User: The target is a putative phosphoribosyltransferase family protein from Synechococcales.

Target sequence: MRVLSWAQFDQAVQQLASRFAGSAVTGVYGVPRGGLCLAVALSHAIDRPLLSAPEPSALIVDDVYETGRTLQALKAEVPQASFAVWVSKGHPDWWVAVEVAESSEWLVFPWENLELARADEQEYRASRCL

Starting binder: RRSYDLSFLRNLKTSEVEMEIYEKDLPEEGAKLVYIKLIYGNKIVTLIFKKVGNTTRLIGIEEREKQ

Predicted starting complex, target first:
């Protein structure tokens, strides 16, 4: 289990802001719900609108890229958009990531309840026992 | 129990979620509140963010169902 702090969140926001500052992105859209905290912070940091829906030249963000099902669908819908995550499980390709993690790692973001996350992980791991 | 609740939330398609955004200034605190209302199916989830200076924090989540 890797527990991410609010201090690490602030650093991730600054790294992404440096990456996209001065770019032609039209606004920031966060993939619900995990991407919303990052989107609100990043929209402020790069001084671009917080978007309620994807746009052709948006910066689209999520907390983690794991299977990529949602981001891949959005990439197909708005192929000119920019894509970023805090954590990528696997090597980034067409998206930007602040950190890379192993696919087996259980991540807990600062907006998640740590006690519930620990319980959910234990229940998940226990369900694989016969 | 809710063995796939987190997975379900991460697998929602953007076309299945309607989003509304509202901002409110708190000038006496030097802050702003950002409300993000997510509407999907029979559920309404409102996330409440507080911006103070260069920091953003999630300070509340409210869930309810439509009539």
């Amino acid at each position: 289990m890797r527990v991410l702090s609010w201090a690490q969140f602030d650093q991730a926001v600054q790294q992404l802001a440096s990456r996209f500052a001065g770019s032609a992105v039209t606004g920031v859209y966060g993939v619900p719900r995990g991407g919303l905290c990052l989107a609100v912070a990043l929209s402020h940091a790069i001084d671009r609108p917080l978007l309620s829906a994807p746009e052709p030249s948006a910066l689209i963000v999520d907390d983690v890229y794991e299977t990529g099902r949602t981001l891949q669908a959005l990439k197909a819908e708005v192929p000119q958009a920019s894509f970023a995550v805090w954590v990528s499980k696997g090597h980034p390709d067409w998206w930007v990531a602040v950190e890379v993690a192993e696919s087996s790692e259980w991540l807990v973001f600062p907006w998640e309840n740590l006690e519930l996350a620990r319980a959910d992980e234990q229940e998940y791991r226990a369900s694989r026992c016969l | 129990r809710r063995s796939y609740d987190l997975s379900f939330l991460r697998n929602l398609k953007t076309s299945e979620v309607e989003m509304e955004i509202y901002e409110k200034d708190l000038p006496e605190e030097g802050a702003k509140l950002v409300y993000i209302k997510l509407i999907y199916g029979n559920k309404i989830v409102t996330l409440i963010f507080k911006k103070v200076g260069n920091t953003t924090r999630l300070i509340g989540i409210e869930e309810r169902e439509k009539q």

All structures and outcomes come from comparing computed models, not from measurement.

The first trial changes binder Thr14 to Phe and Thr56 to Phe. Loop residue Thr14 touches target Tyr29 and Leu74, and Thr56, on strand 4, touches target Val40 and Ala41. What happens?

Model: The pair is predicted to impair binding greatly. Phe14 trades target Tyr29 for Glu77. Phe56 adds target His44, which loses its hydrogen bond to the binder's backbone. The rings may be too bulky.

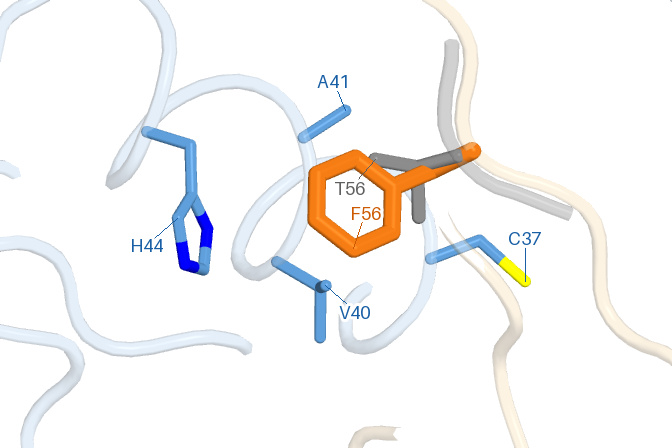
Thr56 to Phe, with the old side chain gray, the new one orange, and target Cys37, Val40, Ala41 and His44 blue. These views use one predicted model apiece and draw its polar contacts as dashes; the text goes by what most predictions agree on, which may be fewer bonds.

User: What about Val34 to Ala, Lys51 to Arg and Leu58 to Tyr? The first two touch target Val40, and Leu58 meets target Trp111.

Model: They are predicted to be tolerated, without gain, and are not kept. Arg51 hydrogen-bonds to target His44 and Tyr58 adds target Trp6, perhaps offsetting the packing that little Ala34 loses.

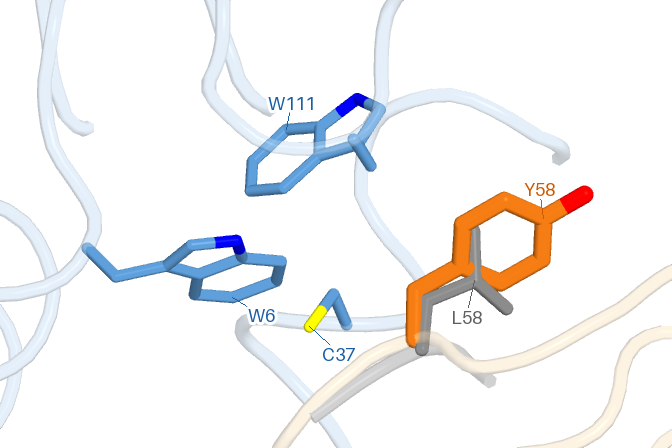
Leu58 to Tyr, beside target Trp6, Cys37 and Trp111.

User: Next come Leu12 to Glu, Leu38 to Lys and Arg57 to Lys. Leu12 grazes target Thr70, and Leu38 contacts target Pro32, Arg33 and Leu36. Arg57 lies against target Trp6 and forms a salt bridge with target Asp10.

Model: This ranks far worse, and the binder cannot be placed reliably. One possible cause is the charge Lys38 would bring to a largely nonpolar patch beside an arginine.

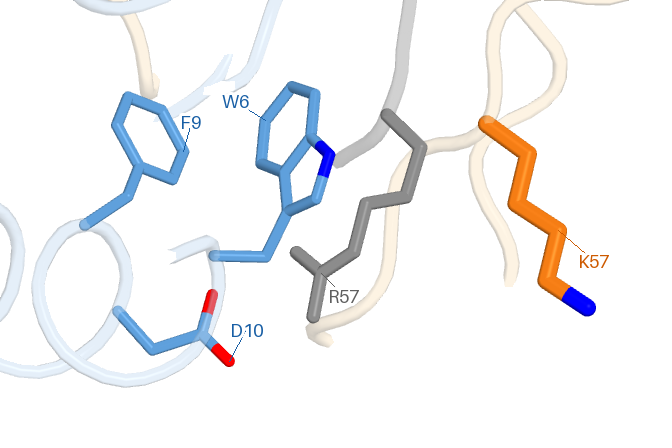
Arg57 to Lys, overlaid on the parent's pose near target Trp6, Phe9 and Asp10.

User: And Arg57 to Gln, Ile61 to Met and Glu63 to Gly, all on strand 4? Arg57 pairs with target Asp10, while Ile61 brushes target Arg33 and Glu63 pairs with it.

Model: They are predicted to diminish binding sharply. The binder shifts, Gln57 only skims target Trp6, and the other two make no lasting contact. Losing both salt bridges probably contributes.

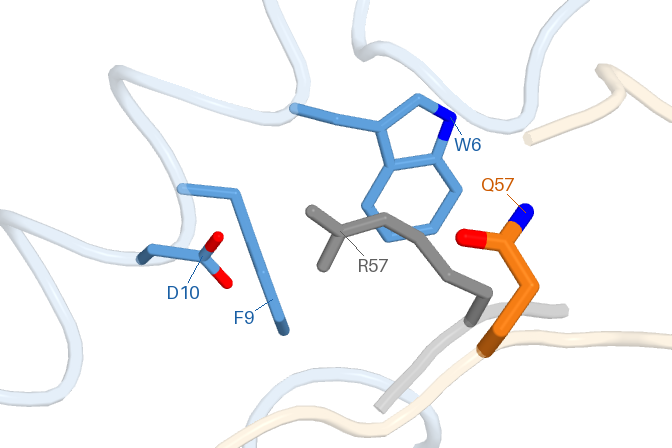
Arg57 to Gln, with target Trp6, Phe9 and Asp10.

User: How about Leu9 to Asp, Ile21 to Gln and Arg57 to Met? Leu9 touches target Arg33, Ile21 the target's Leu50–Ser52 loop, and Arg57 target Trp6 and Asp10.

Model: The set is computed to be highly unfavorable, leaving no trustworthy pose. Making two hydrophobic contacts polar while removing a charge pair may cost too many anchors.

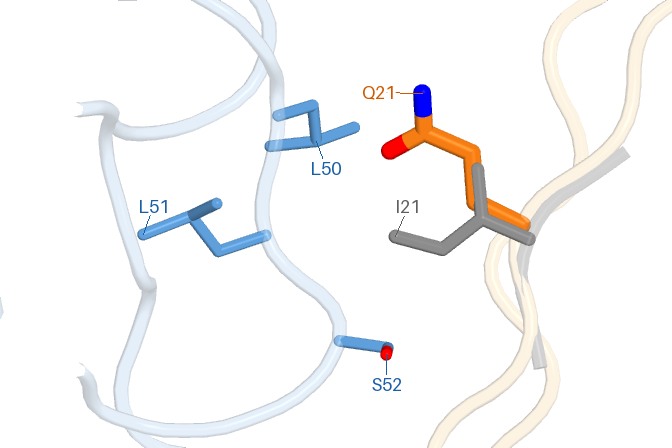
Ile21 to Gln, overlaid on the parent's pose at target Leu50, Leu51 and Ser52.

User: What follows from Tyr4 to Pro and Lys51 to Arg? Tyr4, in the opening loop, has no stable partner, and Lys51 touches target Val40.

Model: This ranks better and becomes the parent. The binder repositions, Pro4 grazes target Trp111, and Arg51 rests on target His44 with a hydrogen bond. Proline may stiffen the loop usefully, though neither edit is tested alone.

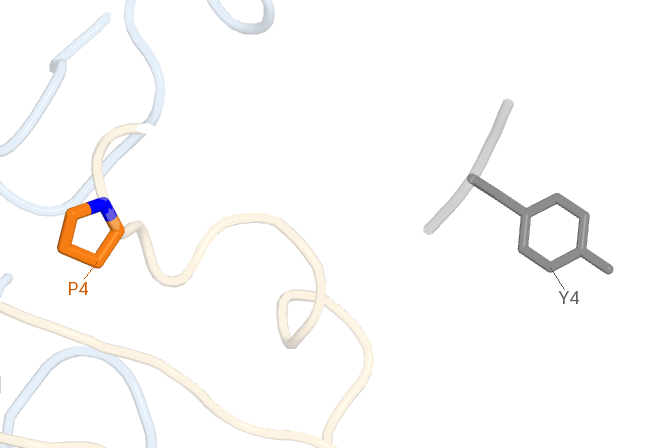
Tyr4 to Pro, with the old binder overlaid on the new pose and no target residue near enough to draw.

User: Now take Arg2 to Pro, Ser7 to Thr and Thr55 to Ile. The first two lack consistent contacts, and Thr55 brushes target Asp10.

Model: Together they are predicted to improve binding, and all carry forward. Only Thr7 finds new partners, hydrogen-bonding to the backbone of target Asn113 and touching target Leu116, which may secure the opening loop.

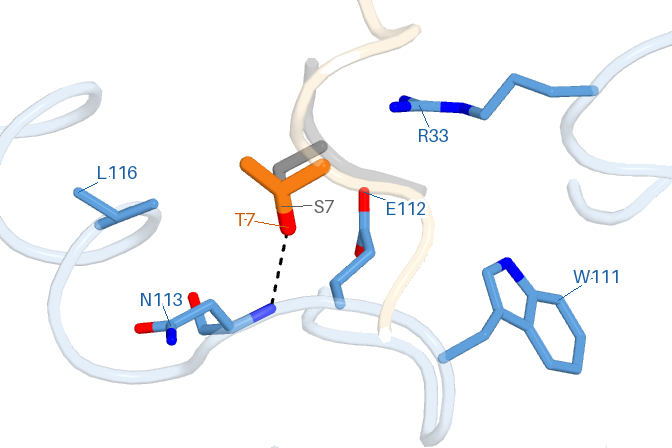
Ser7 to Thr, among target Arg33, Trp111, Glu112, Asn113 and Leu116.

User: What of Leu6 to Ile, Leu9 to Ile and Ile21 to Met? Leu6 makes backbone hydrogen bonds to target Arg33 and Trp111, Leu9 touches that arginine, and Ile21 meets target Leu50–Ser52.

Model: These are predicted to be damaging. Met21 keeps the same partners, but the binder shifts and both new isoleucines disengage. Branching near the backbone may suit these two loop positions poorly.

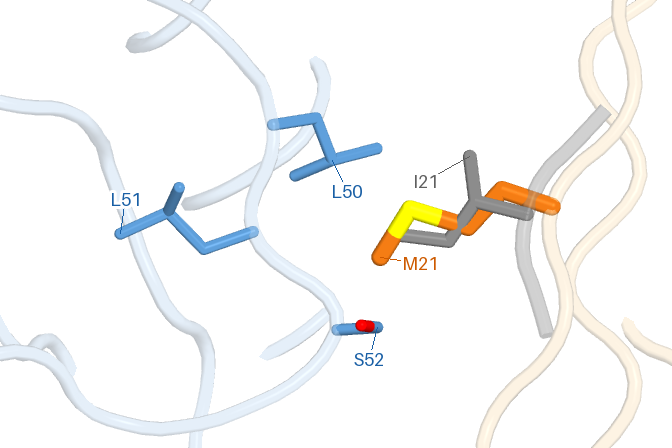
Ile21 to Met, against target Leu50, Leu51 and Ser52.

User: And Arg10 to Tyr with Arg57 to Lys? These arginines form salt bridges with target Asp120 and Asp10, respectively.

Model: The design ranks far worse. Both bridges vanish as the pose changes. Tyr10 skims target Arg69 and Thr70, and Lys57 retains only target Trp6. Lysine may lack the reach of arginine's forked tip.

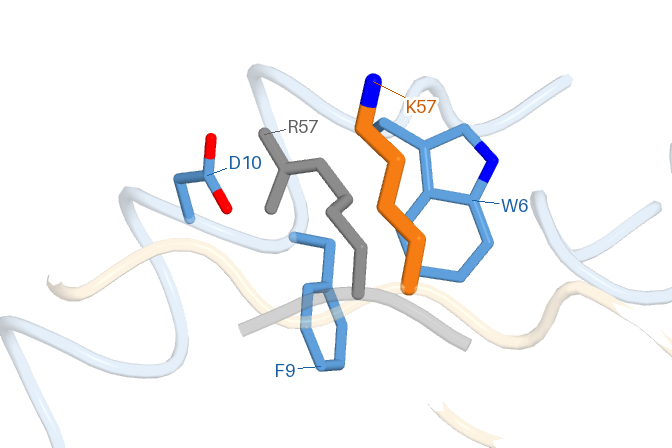
Arg57 to Lys, near target Trp6, Phe9 and Asp10.

User: Consider Thr7 to Lys, Phe49 to Ile and Ile55 to Arg. Thr7 bonds to target Asn113, Phe49 covers target Leu36, Cys37 and Val40, and Ile55 grazes target Asp10.

Model: Predicted binding is about unchanged, so the parent stays. Lys7 disengages, Arg55 remains peripheral, and Ile49 covers the same helical patch, suggesting that a nonpolar side chain can serve there without a ring.

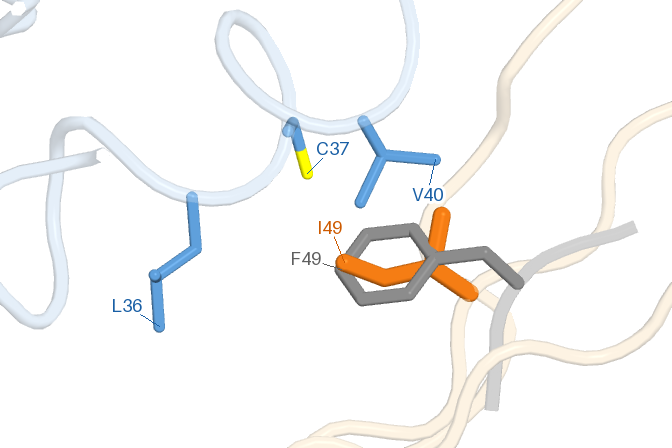
Phe49 to Ile, facing target Leu36, Cys37 and Val40.

User: What about Thr56 to Ile and Leu58 to Pro? Thr56 touches target Val40 and Ala41, and Leu58 now meets target Trp6.

Model: The pair is computed to be unfavorable. Those contacts persist and Pro58 adds target Cys37, but the binder moves and its opening loop loses contacts. Proline, lacking a backbone NH, may distort strand 4.

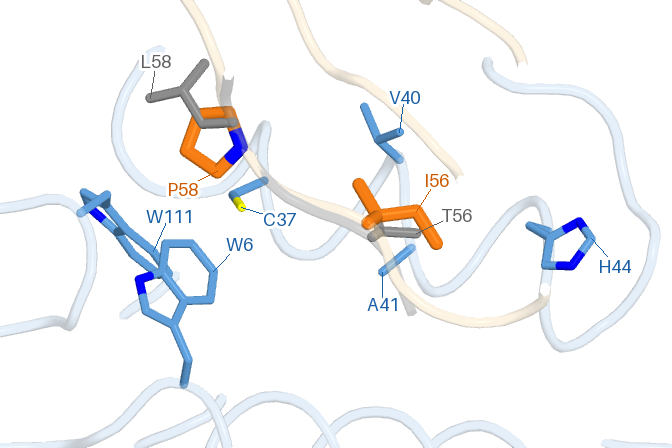
Thr56 to Ile and Leu58 to Pro, with target residues including Trp6, Cys37, Val40 and Ala41.

User: How do Thr14 to Pro and Asn54 to Gly fare? Thr14 now hydrogen-bonds to the backbone of target Pro32, and Asn54 brushes target His44.

Model: They rank about level with the parent, which stays. Pro14 nestles against target Val31, Pro32 and Thr70, while Gly54 remains marginal. That packing may balance losing the hydrogen bond and binder Arg10's salt bridge.

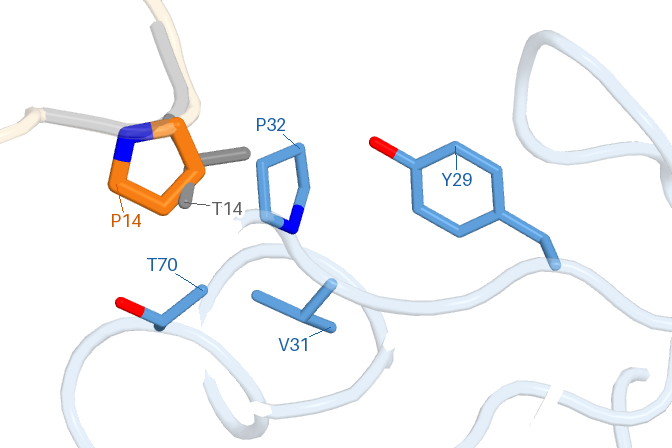
Thr14 to Pro, beside target Tyr29, Val31, Pro32 and Thr70.

User: Suppose Thr14 to Pro comes with Val34 to Thr and Arg51 to Tyr. The old residues contact target Pro32, Val40 and His44, respectively.

Model: This combination is predicted to boost binding and becomes the parent. Pro14 packs as in the previous trial, Thr34 keeps target Val40, and Tyr51 and binder Lys32 both meet target His44. Ring-against-ring packing may help, but Tyr51's share is not isolated.

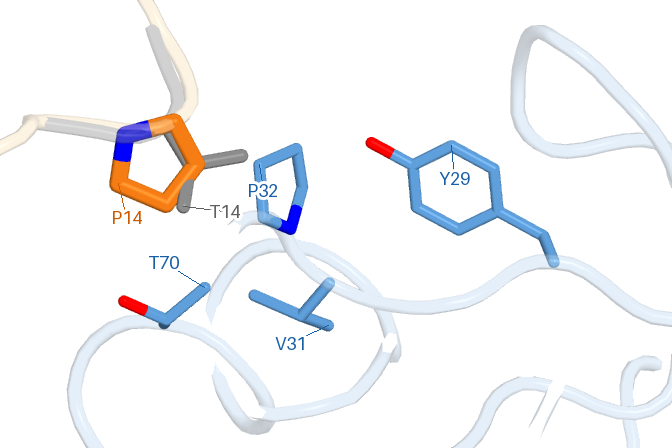
Thr14 to Pro, with target Tyr29, Val31, Pro32 and Thr70.

User: And Ile21 to Thr, Leu38 to Ala and Arg57 to Met? Ile21 touches target Leu50–Ser52, Leu38 target Leu36, and Arg57 target Trp6 and Asp10.

Model: They are predicted to be severely damaging. In a shifted pose, Thr21 keeps only target Leu50, and Ala38 and Met57 lose their partners. Reduced hydrophobic cover and the missing salt bridge are likely causes.

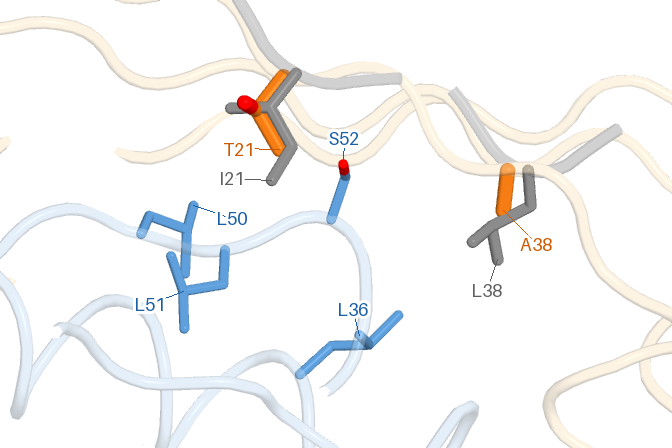
Ile21 to Thr and Leu38 to Ala, near target Leu36, Leu50, Leu51 and Ser52.

User: What happens with Ile21 to Leu, Tyr51 to Phe and Thr56 to Pro? Ile21 meets target Leu50–Ser52, Tyr51 target His44, and Thr56 target Val40 and Ala41.

Model: The result ranks far worse. Leu21 keeps its partners and Phe51 adds target Val40, but Pro56 holds only target Ala41. A proline in strand 4 is again a suspect.

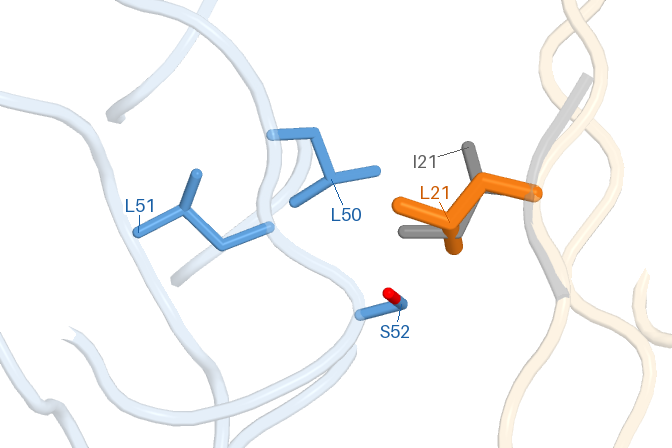
Ile21 to Leu, against target Leu50, Leu51 and Ser52.

User: How about Asp5 to Leu, Met19 to Ile and Phe49 to Asn? Asp5 touches target Glu112 and Asn113; Met19, target Pro32, Leu36 and Ser52; and Phe49, target Leu36, Cys37 and Val40.

Model: These edits are predicted to impair binding. The binder shifts, Leu5 merely grazes target Asp120, Ile19 trades target Leu36 for Tyr29, and Asn49 keeps only target Val40. Polar asparagine probably suits that helix poorly, and lost hydrogen bonds in the opening loop may add to the cost.

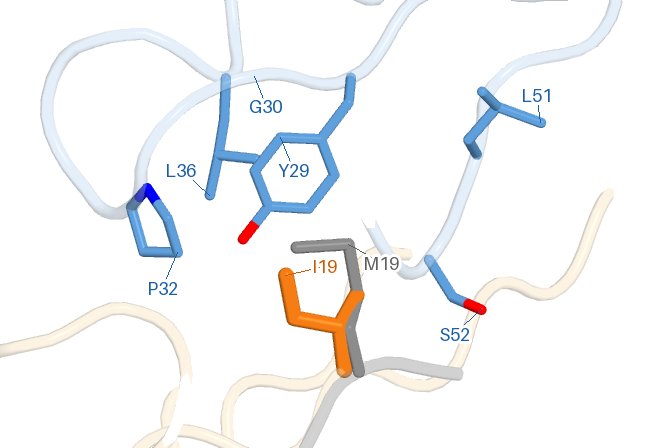
Met19 to Ile, among target residues including Tyr29, Pro32, Leu36 and Ser52.

User: Which design comes out best, and what does this target want?

Model: The design from trial 13, which ranks far better than the start and has a confidently predicted interface. It carries Arg2 to Pro, Tyr4 to Pro, Ser7 to Thr, Thr14 to Pro, Val34 to Thr, Lys51 to Tyr and Thr55 to Ile.

Final binder: RPSPDLTFLRNLKPSEVEMEIYEKDLPEEGAKLTYIKLIYGNKIVTLIFKYVGNITRLIGIEEREKQ

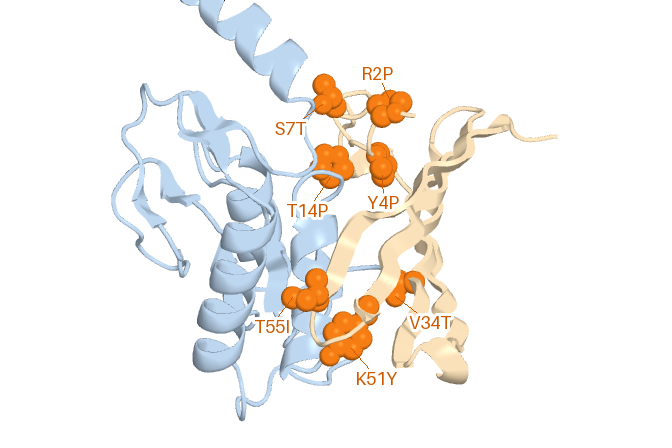
The final complex, with the target pale blue, the binder pale orange, and side chains that differ from the start as orange spheres.

The predictions favor a hydrophobic sheet face, with binder Met19, Ile21, Ile36, Leu38 and Phe49 covering the target's Leu36–Val40 helix segment and Leu50–Ser52 loop. Around it, they favor Arg57 at target Trp6 and Asp10, compact Thr56 at target Val40 and Ala41, Tyr51 at target His44, and Pro14 at target Pro32. In the opening loop, Leu6 and Thr7 supply hydrogen bonds to the backbone of target Trp111 and Asn113.

They disfavor polar or much smaller side chains at binder positions 21, 38 and 49, proline in strand 4, extra bulk at 56, and every tested replacement of Arg57. Because the edits come in groups, each single-position preference remains an inference.